# Shaping an antibody interface against UPF0235 protein IBJ06_07685

The target is UPF0235 protein IBJ06_07685 from Brevundimonas: MRARLSVRLTPGAAQDQVEGWGTDPNGRPVLKVRVRARPIEGKANEALVRLVADTLGLPRSAVSLVHGDRGRIKRLQITGLREAEVHARLTAL

The starting antibody Fv, numbered sequentially along each chain, is: VH: QITLKESGPTLVKPTQTLTLTCTFSGFSYSLYPSIDSWIRQPPGKALEWLASINSEDKKFYNPSLKSRLTVTKDTSKNQVVLTMTNMDPVDTATYYCARISFPGFGYWGQGTLVTVSS VL: DIQMTQSPSSLSTSVGDRVTITCRASQDIDDFLAWYQQKPGKAPKLLIYDADFLASGVASRFSGSGSGTDFTFTISSLQPEDVATYFCQQLGSTNRTFGQGTKLEIK

Modelled complex:
């Protein structure tokens, strides 16, 4: 079981927070996430992965960044949950 | 499972306005992000995207047809409506509605052939 | 407008063969590309989105790769039920353009 999740990441924020659903400039859905970590040497990406794993109740190893990411829109792959379950848990926040 | 069905006239005259309705039935993902689209396919030809509307009511139009197109959504009826003005015989095609739900289930209606002739 | 150039326009090959179809975008679309299968008289069916992510319920012999402007769709071992026309679609801009299609036949 696996899922893919697009995330708009805001690094250097006041707190780590999964804010909920939003859209990218092309109208595609994204999960909005804020992290305290600065966008330096992968620290923000590591904080993102940890926060999403914790939010979903999964081990950190079940959440990974898909290579080829751009700007603040990140793509995560999640193992151990079906896509519908990932969405249900993130929508219930 | 969601099903989609296109409804509307199958024959229109040149210059008339076409209105097509896409009705969604089955399990609803109204709480999930989605993009609902209208696509057409002239007989034997490629697919052409017409318009999209997302779960936040943002609307996107094919630039070459934008002046002729309107897409709207009625969530209480589970419907997406396309209006296309000034129909011409070259607009003869099968018209599809489709939904791409995040996390990416793609659903298509069976399509409806719209013939434009005098 | 982002143009999608799909090749080949048609392909005839044998059951069990590996099939490769390509799409090239006129501009960088990141990985915002989908692949569809369309059988005669039927609506298209989504196979792959985000260039390489298999849609739910799609057979594992289908795969996709690429990013930027060059994208590849592969059937690892062609089956008789795979006879169809295949389309790519870019979703990297608000104008969601389709490729012209590839008609796949069995010898």
């Amino acid at each position: 079981m696996r899922a893919r999740l697009s995330v708009r990441l805001t690094p250097g924020a006041a707190q780590d927070q999964v804010e909920g659903w939003g859209t990218d400039p092309n109208g595609r859905p994204v999960l909005k996430v804020r992290v305290r970590a600065r966008p330096i040497e992968g620290k923000a990406n590591e904080a993102l992965v940890r926060l999403v794993a914790d939010t979903l109740g999964l081990p950190r190893s079940a959440v990974s960044l898909v290579h080829g990411d751009r700007g603040r829109i990140k793509r995560l792959q999640i193992t151990g949950l079906r896509e519908a379950e990932v969405h249900a848990r993130l929508t219930a926040l | 499972q969601i099903t989609l069905k296109e409804s509307g006239p199958t024959l229109v005259k040149p210059t008339q306005t076409l209105t097509l309705t896409c009705t969604f039935s089955g399990f609803s993902y109204s709480l999930y992000p989605s993009i609902d689209s209208w696509i057409r396919q002239p007989p034997g030809k490629a697919l052409e995207w017409l318009a999209s509307i997302n779960s936040e009511d943002k609307k996107f139009y094919n630039p070459s047809l934008k002046s002729r197109l309107t897409v709207t959504k009625d969530t209480s009826k589970n419907q997406v409506v396309l209006t296309m003005t000034n129909m011409d015989p070259v607009d003869t095609a099968t018209y599809y509605c489709a939904r791409i739900s995040f996390p990416g289930f793609g659903y298509w209606g069976q399509g409806t052939l719209v013939t434009v002739s005098s | 407008d982002i143009q999608m150039t799909q090749s080949p326009s048609s392909l005839s090959t044998s059951v069990g063969d590996r099939v490769t179809i390509t799409c090239r975008a006129s501009q960088d679309i990141d990985d915002f590309l989908a692949w569809y299968q369309q059988k005669p008289g039927k609506a298209p069916k989504l196979l792959i989105y985000d260039a390489d992510f298999l849609a739910s319920g799609v057979a594992s012999r289908f795969s996709g790769s690429g990013s930027g402007t060059d994208f590849t769709f592969t059937i690892s071992s062609l089956q008789p039920e795979d006879v169809a026309t295949y389309f790519c679609q870019q979703l990297g801009s608000t104008n969601r353009t389709f490729g012209q299609g590839t008609k796949l036949e069995i010898k």

All structures and outcomes here are computed rather than measured, so real binding may differ.

## The CDR3 loops and light-chain framework

The first candidate pairs heavy-chain G104D with light-chain T94G. The glycine has no steady target contact, and the threonine only grazes target P25 and N26. Does the pair strengthen or weaken the predicted complex?

It strengthens it, and both substitutions enter the running best. Heavy-chain D104 still makes no steady contact and light-chain G94 just brushes target N26, but heavy-chain K58 gains a hydrogen bond to the target P25 backbone, and heavy-chain F102 reaches target V86. The benefit may be indirect, and neither substitution can be credited alone.

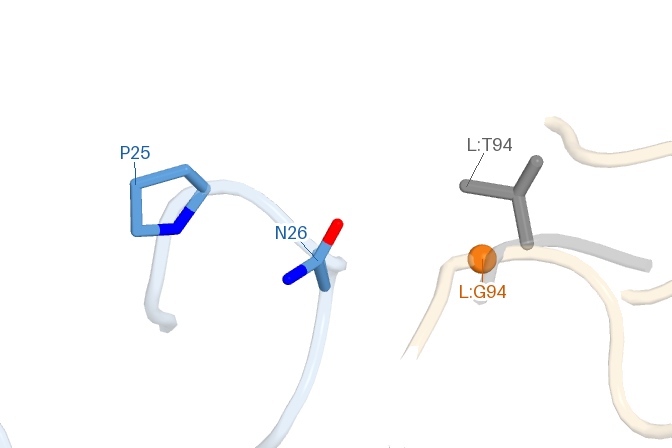
Light-chain T94G beside target P25 and N26, with the old side chain gray, the new one orange and target residues blue. The close-ups each come from a single predicted structure, whose polar contacts are dashed; the text follows the consensus of the predictions, so the two can differ.

Light-chain Y49, in the framework, hydrogen-bonds to target E83. Suppose someone claims that Y49F would impair recognition. True?

Not true; predicted recognition stays steady, and the running best keeps its tyrosine. The phenylalanine rests against target R4, which may offset the lost hydrogen bond.

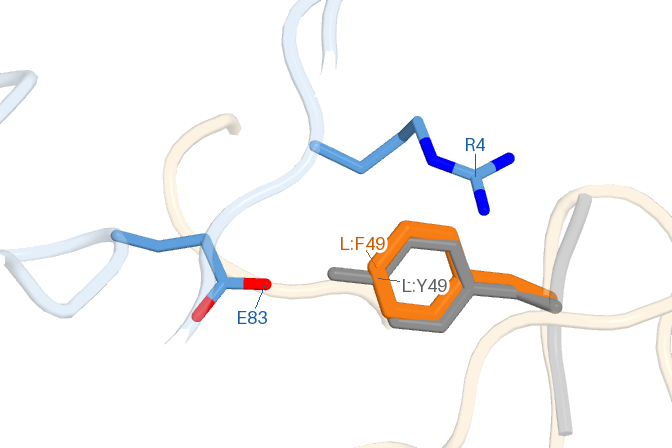
Light-chain Y49F with target R4 and E83.

Light-chain R96, in CDR-L3, hydrogen-bonds to the backbone of target N26. Would R96Y hurt the binder's grip?

Yes, it is expected to weaken binding. Tyrosine bonds to the same backbone, although heavy-chain F102 loses touch with target V86. The local contacts do not explain the decline.

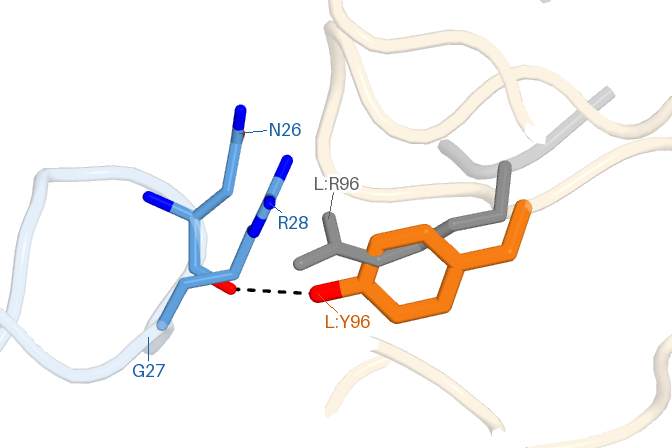
Light-chain R96Y near target N26, G27 and R28.

## CDR-H2 and CDR-H3

Heavy-chain N54, in CDR-H2, hydrogen-bonds to the backbone of target G27. Does N54S strengthen or weaken the modelled complex?

It strengthens it, and the substitution is carried forward. Serine sits against target T23, while heavy-chain E56 gains contact with target G22 and a hydrogen bond to the T23 backbone. Heavy-chain I100 also meets target P29. A smaller side chain probably lets the loop settle closer to this strand.

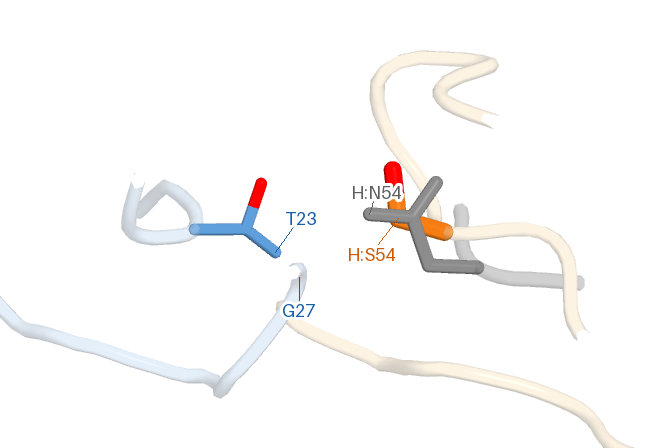
Heavy-chain N54S with target T23 and G27.

In CDR-H3, heavy-chain F102 nestles among target L5, W21, E83, V86 and H87, and heavy-chain P103 lies against target E83, A84 and H87. Is it true that F102Y/P103N would impair recognition?

True, predicted recognition is severely impaired. The tyrosine contacts only target P29 and H87, and the asparagine hardly reaches target E83. Polar groups may fit this largely hydrophobic patch poorly, though the two effects cannot be separated here.

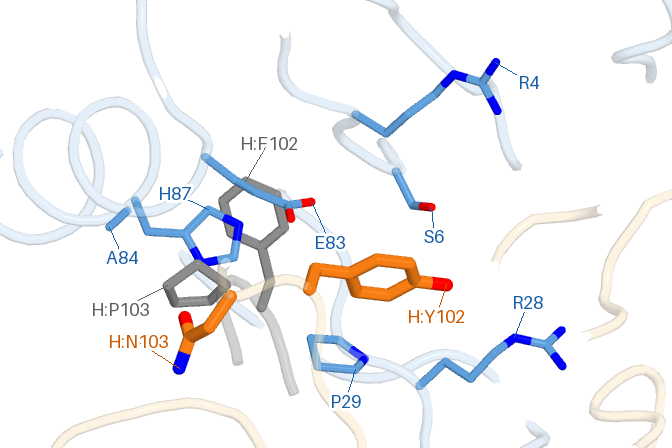
Heavy-chain F102Y/P103N near target P29, E83, A84 and H87.

## CDR-L2 and the target's helix

Light-chain D50 forms a salt bridge with target R75 and also touches target R4, which is the salt-bridge partner of light-chain D52. Would D50N/D52G hurt the grip?

Yes, computed binding is far weaker. Both new residues merely skim the target. Light-chain D31 picks up a salt bridge to target R4, but that apparently cannot replace two negative charges facing these arginines.

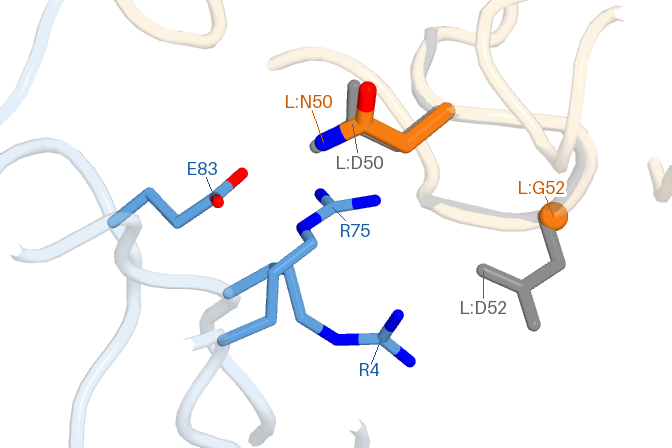
Light-chain D50N/D52G with target R4, R75 and E83, the old binder overlaid on the new pose.

Return to heavy-chain P103, resting on the target helix at E83, A84 and H87. Does P103S alone strengthen or weaken the predicted complex?

It weakens it greatly. Serine keeps only the contact with target E83, heavy-chain F102 loses target V86, and heavy-chain D104 comes near the like-charged target E83. Proline's ring probably supplies both a packing surface and a fixed loop shape.

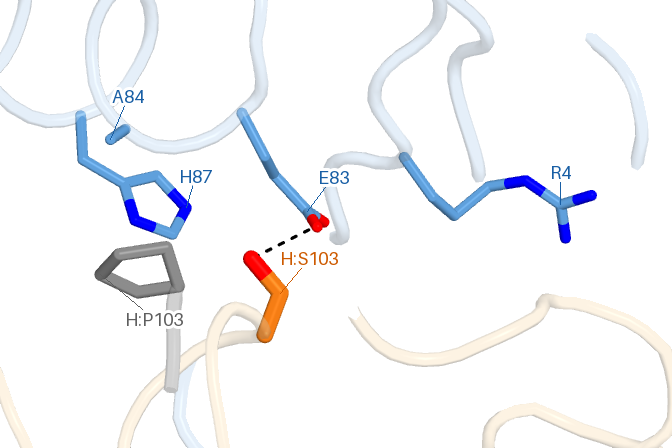
Heavy-chain P103S against target E83, A84 and H87.

## The CDR1 loops

Heavy-chain L31 grazes target W21, and light-chain D30 has no steady partner in the running best. Heavy-chain L31V with light-chain D30L would impair recognition: true or not?

Not true; modelled recognition is about the same, and the pair is not kept. The valine remains at the margin, while the new leucine meets target H67. That gain may be balanced by heavy-chain S54 and E56 losing contacts with target T23.

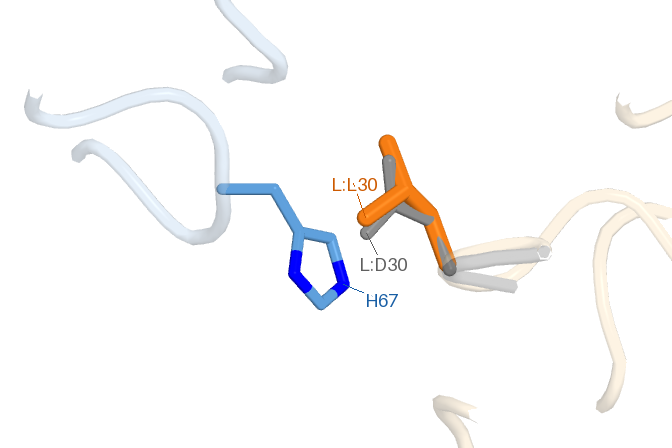
Light-chain D30L beside target H67, the old binder overlaid on the new pose.

Light-chain F32 lies against target R28, I73 and R75. Would F32Y hurt the grip?

No, binding is predicted to hold steady, and the running best is unchanged. The ring still meets both arginines and adds a hydrogen bond to target R75, but loses target I73, in what seems an even trade.

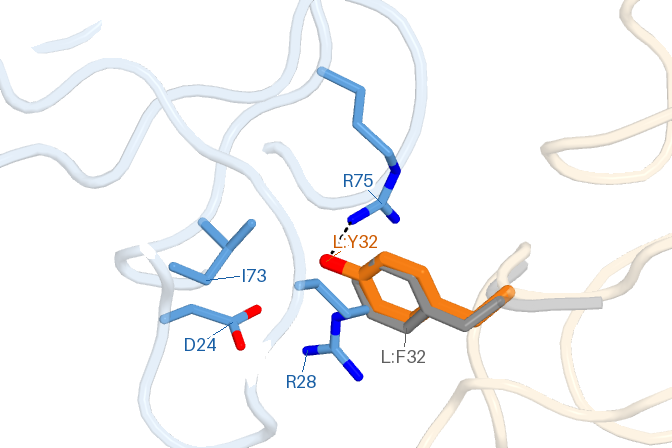
Light-chain F32Y among target R28, I73 and R75.

## Around the target's N26 loop and helix

The next candidate combines heavy-chain P103H with light-chain R96Q, replacing the proline on the target helix and the arginine bonded to the target N26 backbone. Does it strengthen or weaken the computed complex?

It weakens it. Histidine touches target E83 and H87 but not A84, and glutamine finds no steady partner, perhaps because it is shorter than arginine. Either loss could contribute.

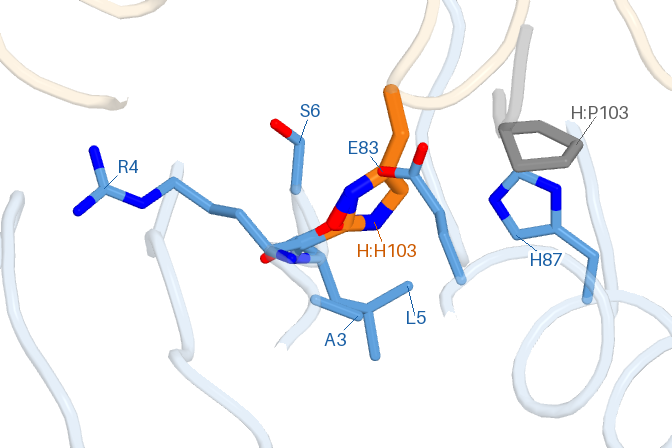
Heavy-chain P103H near target E83 and H87, the old binder overlaid on the new pose.

Heavy-chain F60, in CDR-H2, covers target N26 and G27, while heavy-chain P103 holds its place on the helix. Is it true that F60L/P103H would impair recognition?

True, and the predicted loss is large. Both new side chains barely reach the target, and heavy-chain F102 loses target E83 and V86. Packing seems to loosen in two places at once, though the leucine's share is unknown.

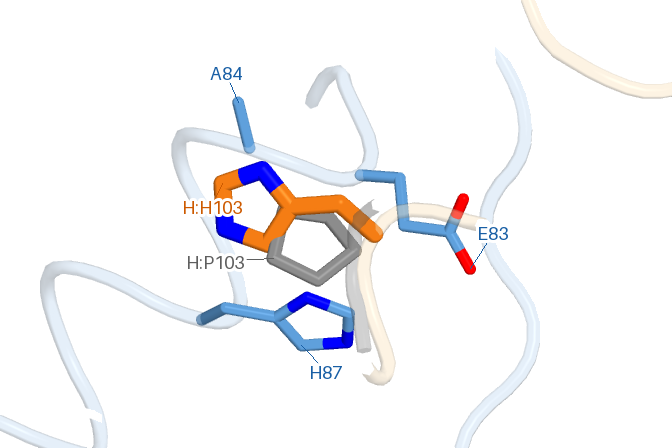
Heavy-chain P103H with target E83, A84 and H87.

## CDR1 and CDR2 along the target's strands

Heavy-chain S34 brushes target T23, G27 and P29, while light-chain D50 touches target R4 and pairs with the charge of target R75. Would heavy-chain S34R with light-chain D50S hurt the grip?

Yes, binding is expected to weaken. The new arginine has no steady contact, and the new serine offers target R75 a hydrogen bond in place of a salt bridge. Lost charge is a plausible cause, as with light-chain D50N/D52G, but the bulky arginine may matter too.

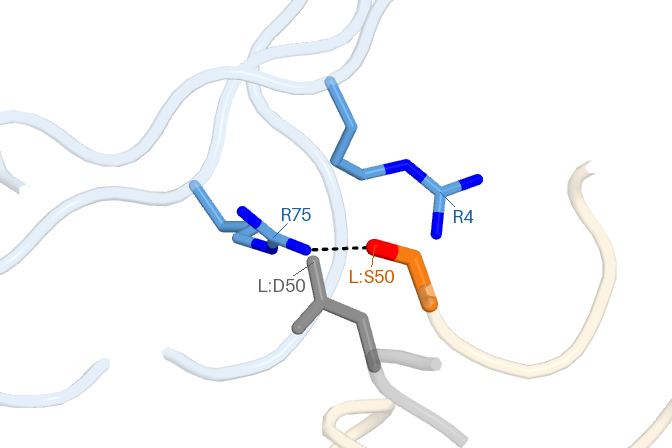
Light-chain D50S with target R4 and R75.

Heavy-chain S54 sits against target T23. Does S54H strengthen or weaken the modelled complex?

It weakens it sharply. Histidine still touches target T23, but heavy-chain E56 loses its hydrogen bonds to that residue and its contact with target G22. Serine outperforms both asparagine and histidine, suggesting that bulk here holds the loop away from the strand.

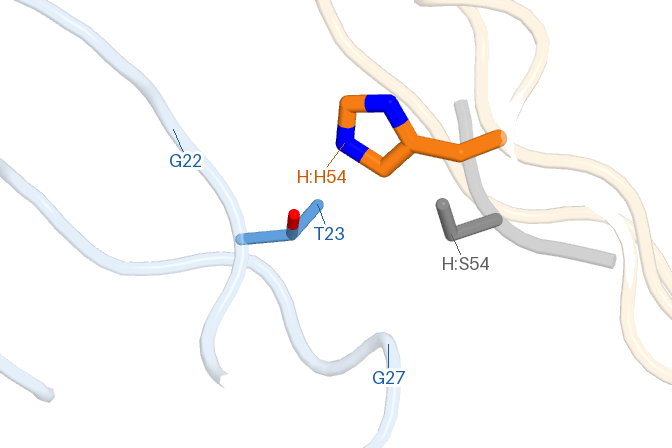
Heavy-chain S54H near target G22, T23 and G27.

Heavy-chain P33 rests on target W21, G22 and P29, and light-chain F32 on target R28, I73 and R75. Suppose we say that heavy-chain P33N with light-chain F32R would impair recognition. True?

True, predicted recognition suffers. The asparagine loses target G22. The arginine hydrogen-bonds to target S6 but places a positive charge beside target R28 and R75, so repulsion and poorer packing may both contribute.

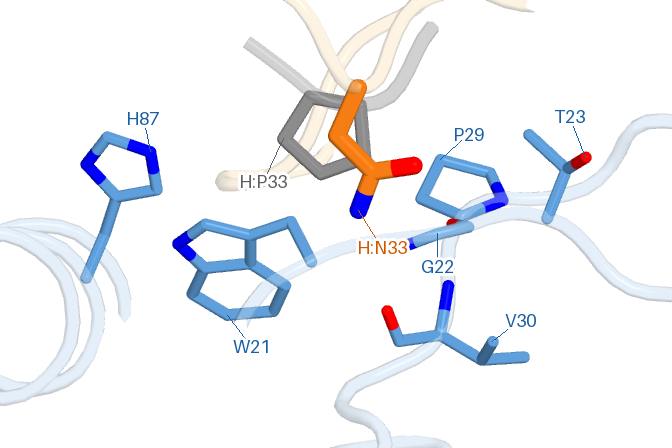
Heavy-chain P33N with target W21, G22 and P29.

Heavy-chain S55 only skims target T23, while light-chain D52 has its salt bridge to target R4. Would heavy-chain S55F with light-chain D52T hurt the grip?

Yes, computed binding is much weaker. Phenylalanine gains contact with target W21 and G22, but threonine loses the salt bridge and just grazes target R2. Both candidates that remove this aspartate fare far worse, which hints at its importance without isolating it.

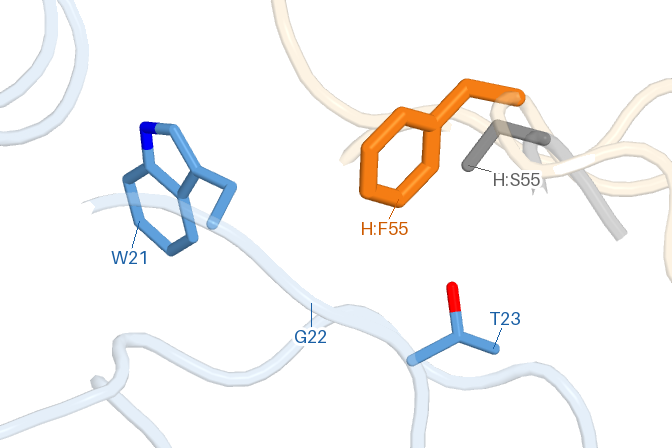
Heavy-chain S55F beside target W21, G22 and T23.

## CDR-L1 beside target H67 and R75

Light-chain D31 touches target H67 and forms a salt bridge with target R75. Does D31S strengthen or weaken the predicted complex?

It strengthens it, and the substitution joins the running best. Serine keeps the contact with target H67 and hydrogen-bonds to target R75, while light-chain D50 gains a salt bridge to target R4. A small neutral residue may ease crowding among the nearby aspartates and let the others pair better.

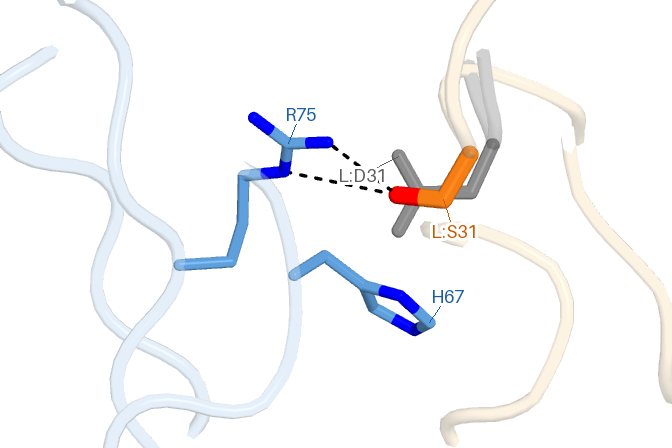
Light-chain D31S with target H67 and R75.

Light-chain S31 now holds those contacts with target H67 and R75. Is it true that S31K would impair recognition?

True, modelled recognition declines, so serine stays. Lysine lies against target R75 without the hydrogen bond, and both it and light-chain D52 lose contact with target H67. A long positive side chain is probably ill suited to this arginine-rich surface.

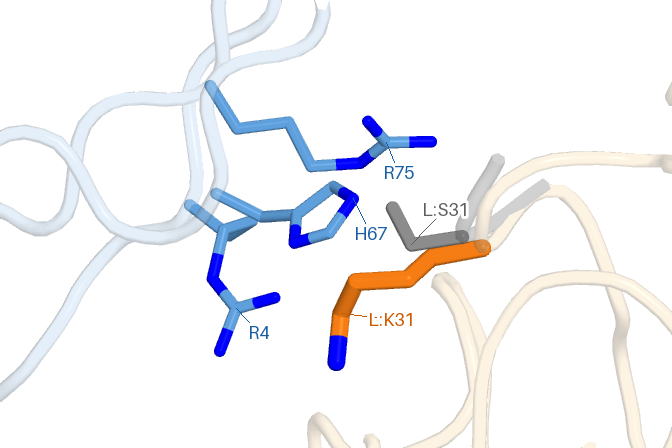
Light-chain S31K near target R4, H67 and R75.

## The whole interface

The best design overall carries heavy-chain N54S/G104D and light-chain D31S/T94G. It is predicted to bind far better than the starting design, with a confidently modelled interface.

Its sequence is: VH: QITLKESGPTLVKPTQTLTLTCTFSGFSYSLYPSIDSWIRQPPGKALEWLASISSEDKKFYNPSLKSRLTVTKDTSKNQVVLTMTNMDPVDTATYYCARISFPDFGYWGQGTLVTVSS VL: DIQMTQSPSSLSTSVGDRVTITCRASQDIDSFLAWYQQKPGKAPKLLIYDADFLASGVASRFSGSGSGTDFTFTISSLQPEDVATYFCQQLGSGNRTFGQGTKLEIK

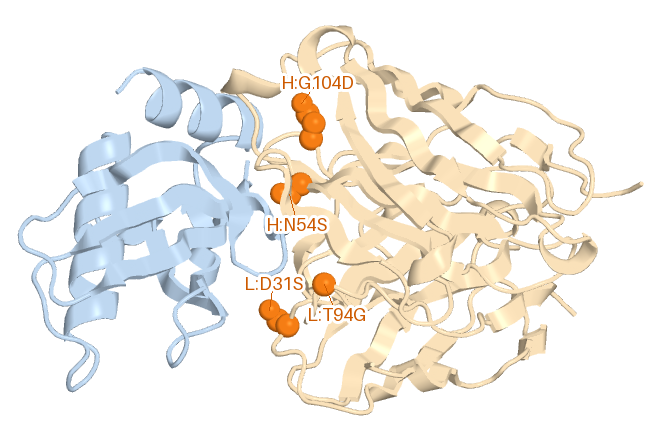
The whole final complex, with the target pale blue, the binder pale orange and side chains that differ from the start as orange spheres.

So what does this target want? On the heavy chain, the predictions favor hydrophobic F102 against target L5, W21 and the helix, with rigid P103 beside it. Every candidate replacing that proline fares worse, and serine alone is very costly. They also favor a small serine at heavy-chain position 54, leaving heavy-chain E56 able to bond to target T23. Heavy-chain P33 and F60 seem worth keeping for their packing, though each is changed only in a pair.

On the light chain, the predictions favor acidic D50 and D52 facing target R4 and R75, an aromatic ring at position 32, a small neutral serine at 31, and R96 reaching the target N26 backbone. They argue against bulk at heavy-chain position 54, polar replacements at heavy-chain positions 102 and 103, and positive charge at light-chain positions 31 and 32. Removing the CDR-L2 aspartates also looks costly, although that evidence, like the case against light-chain F32R and heavy-chain F102Y, comes from paired substitutions.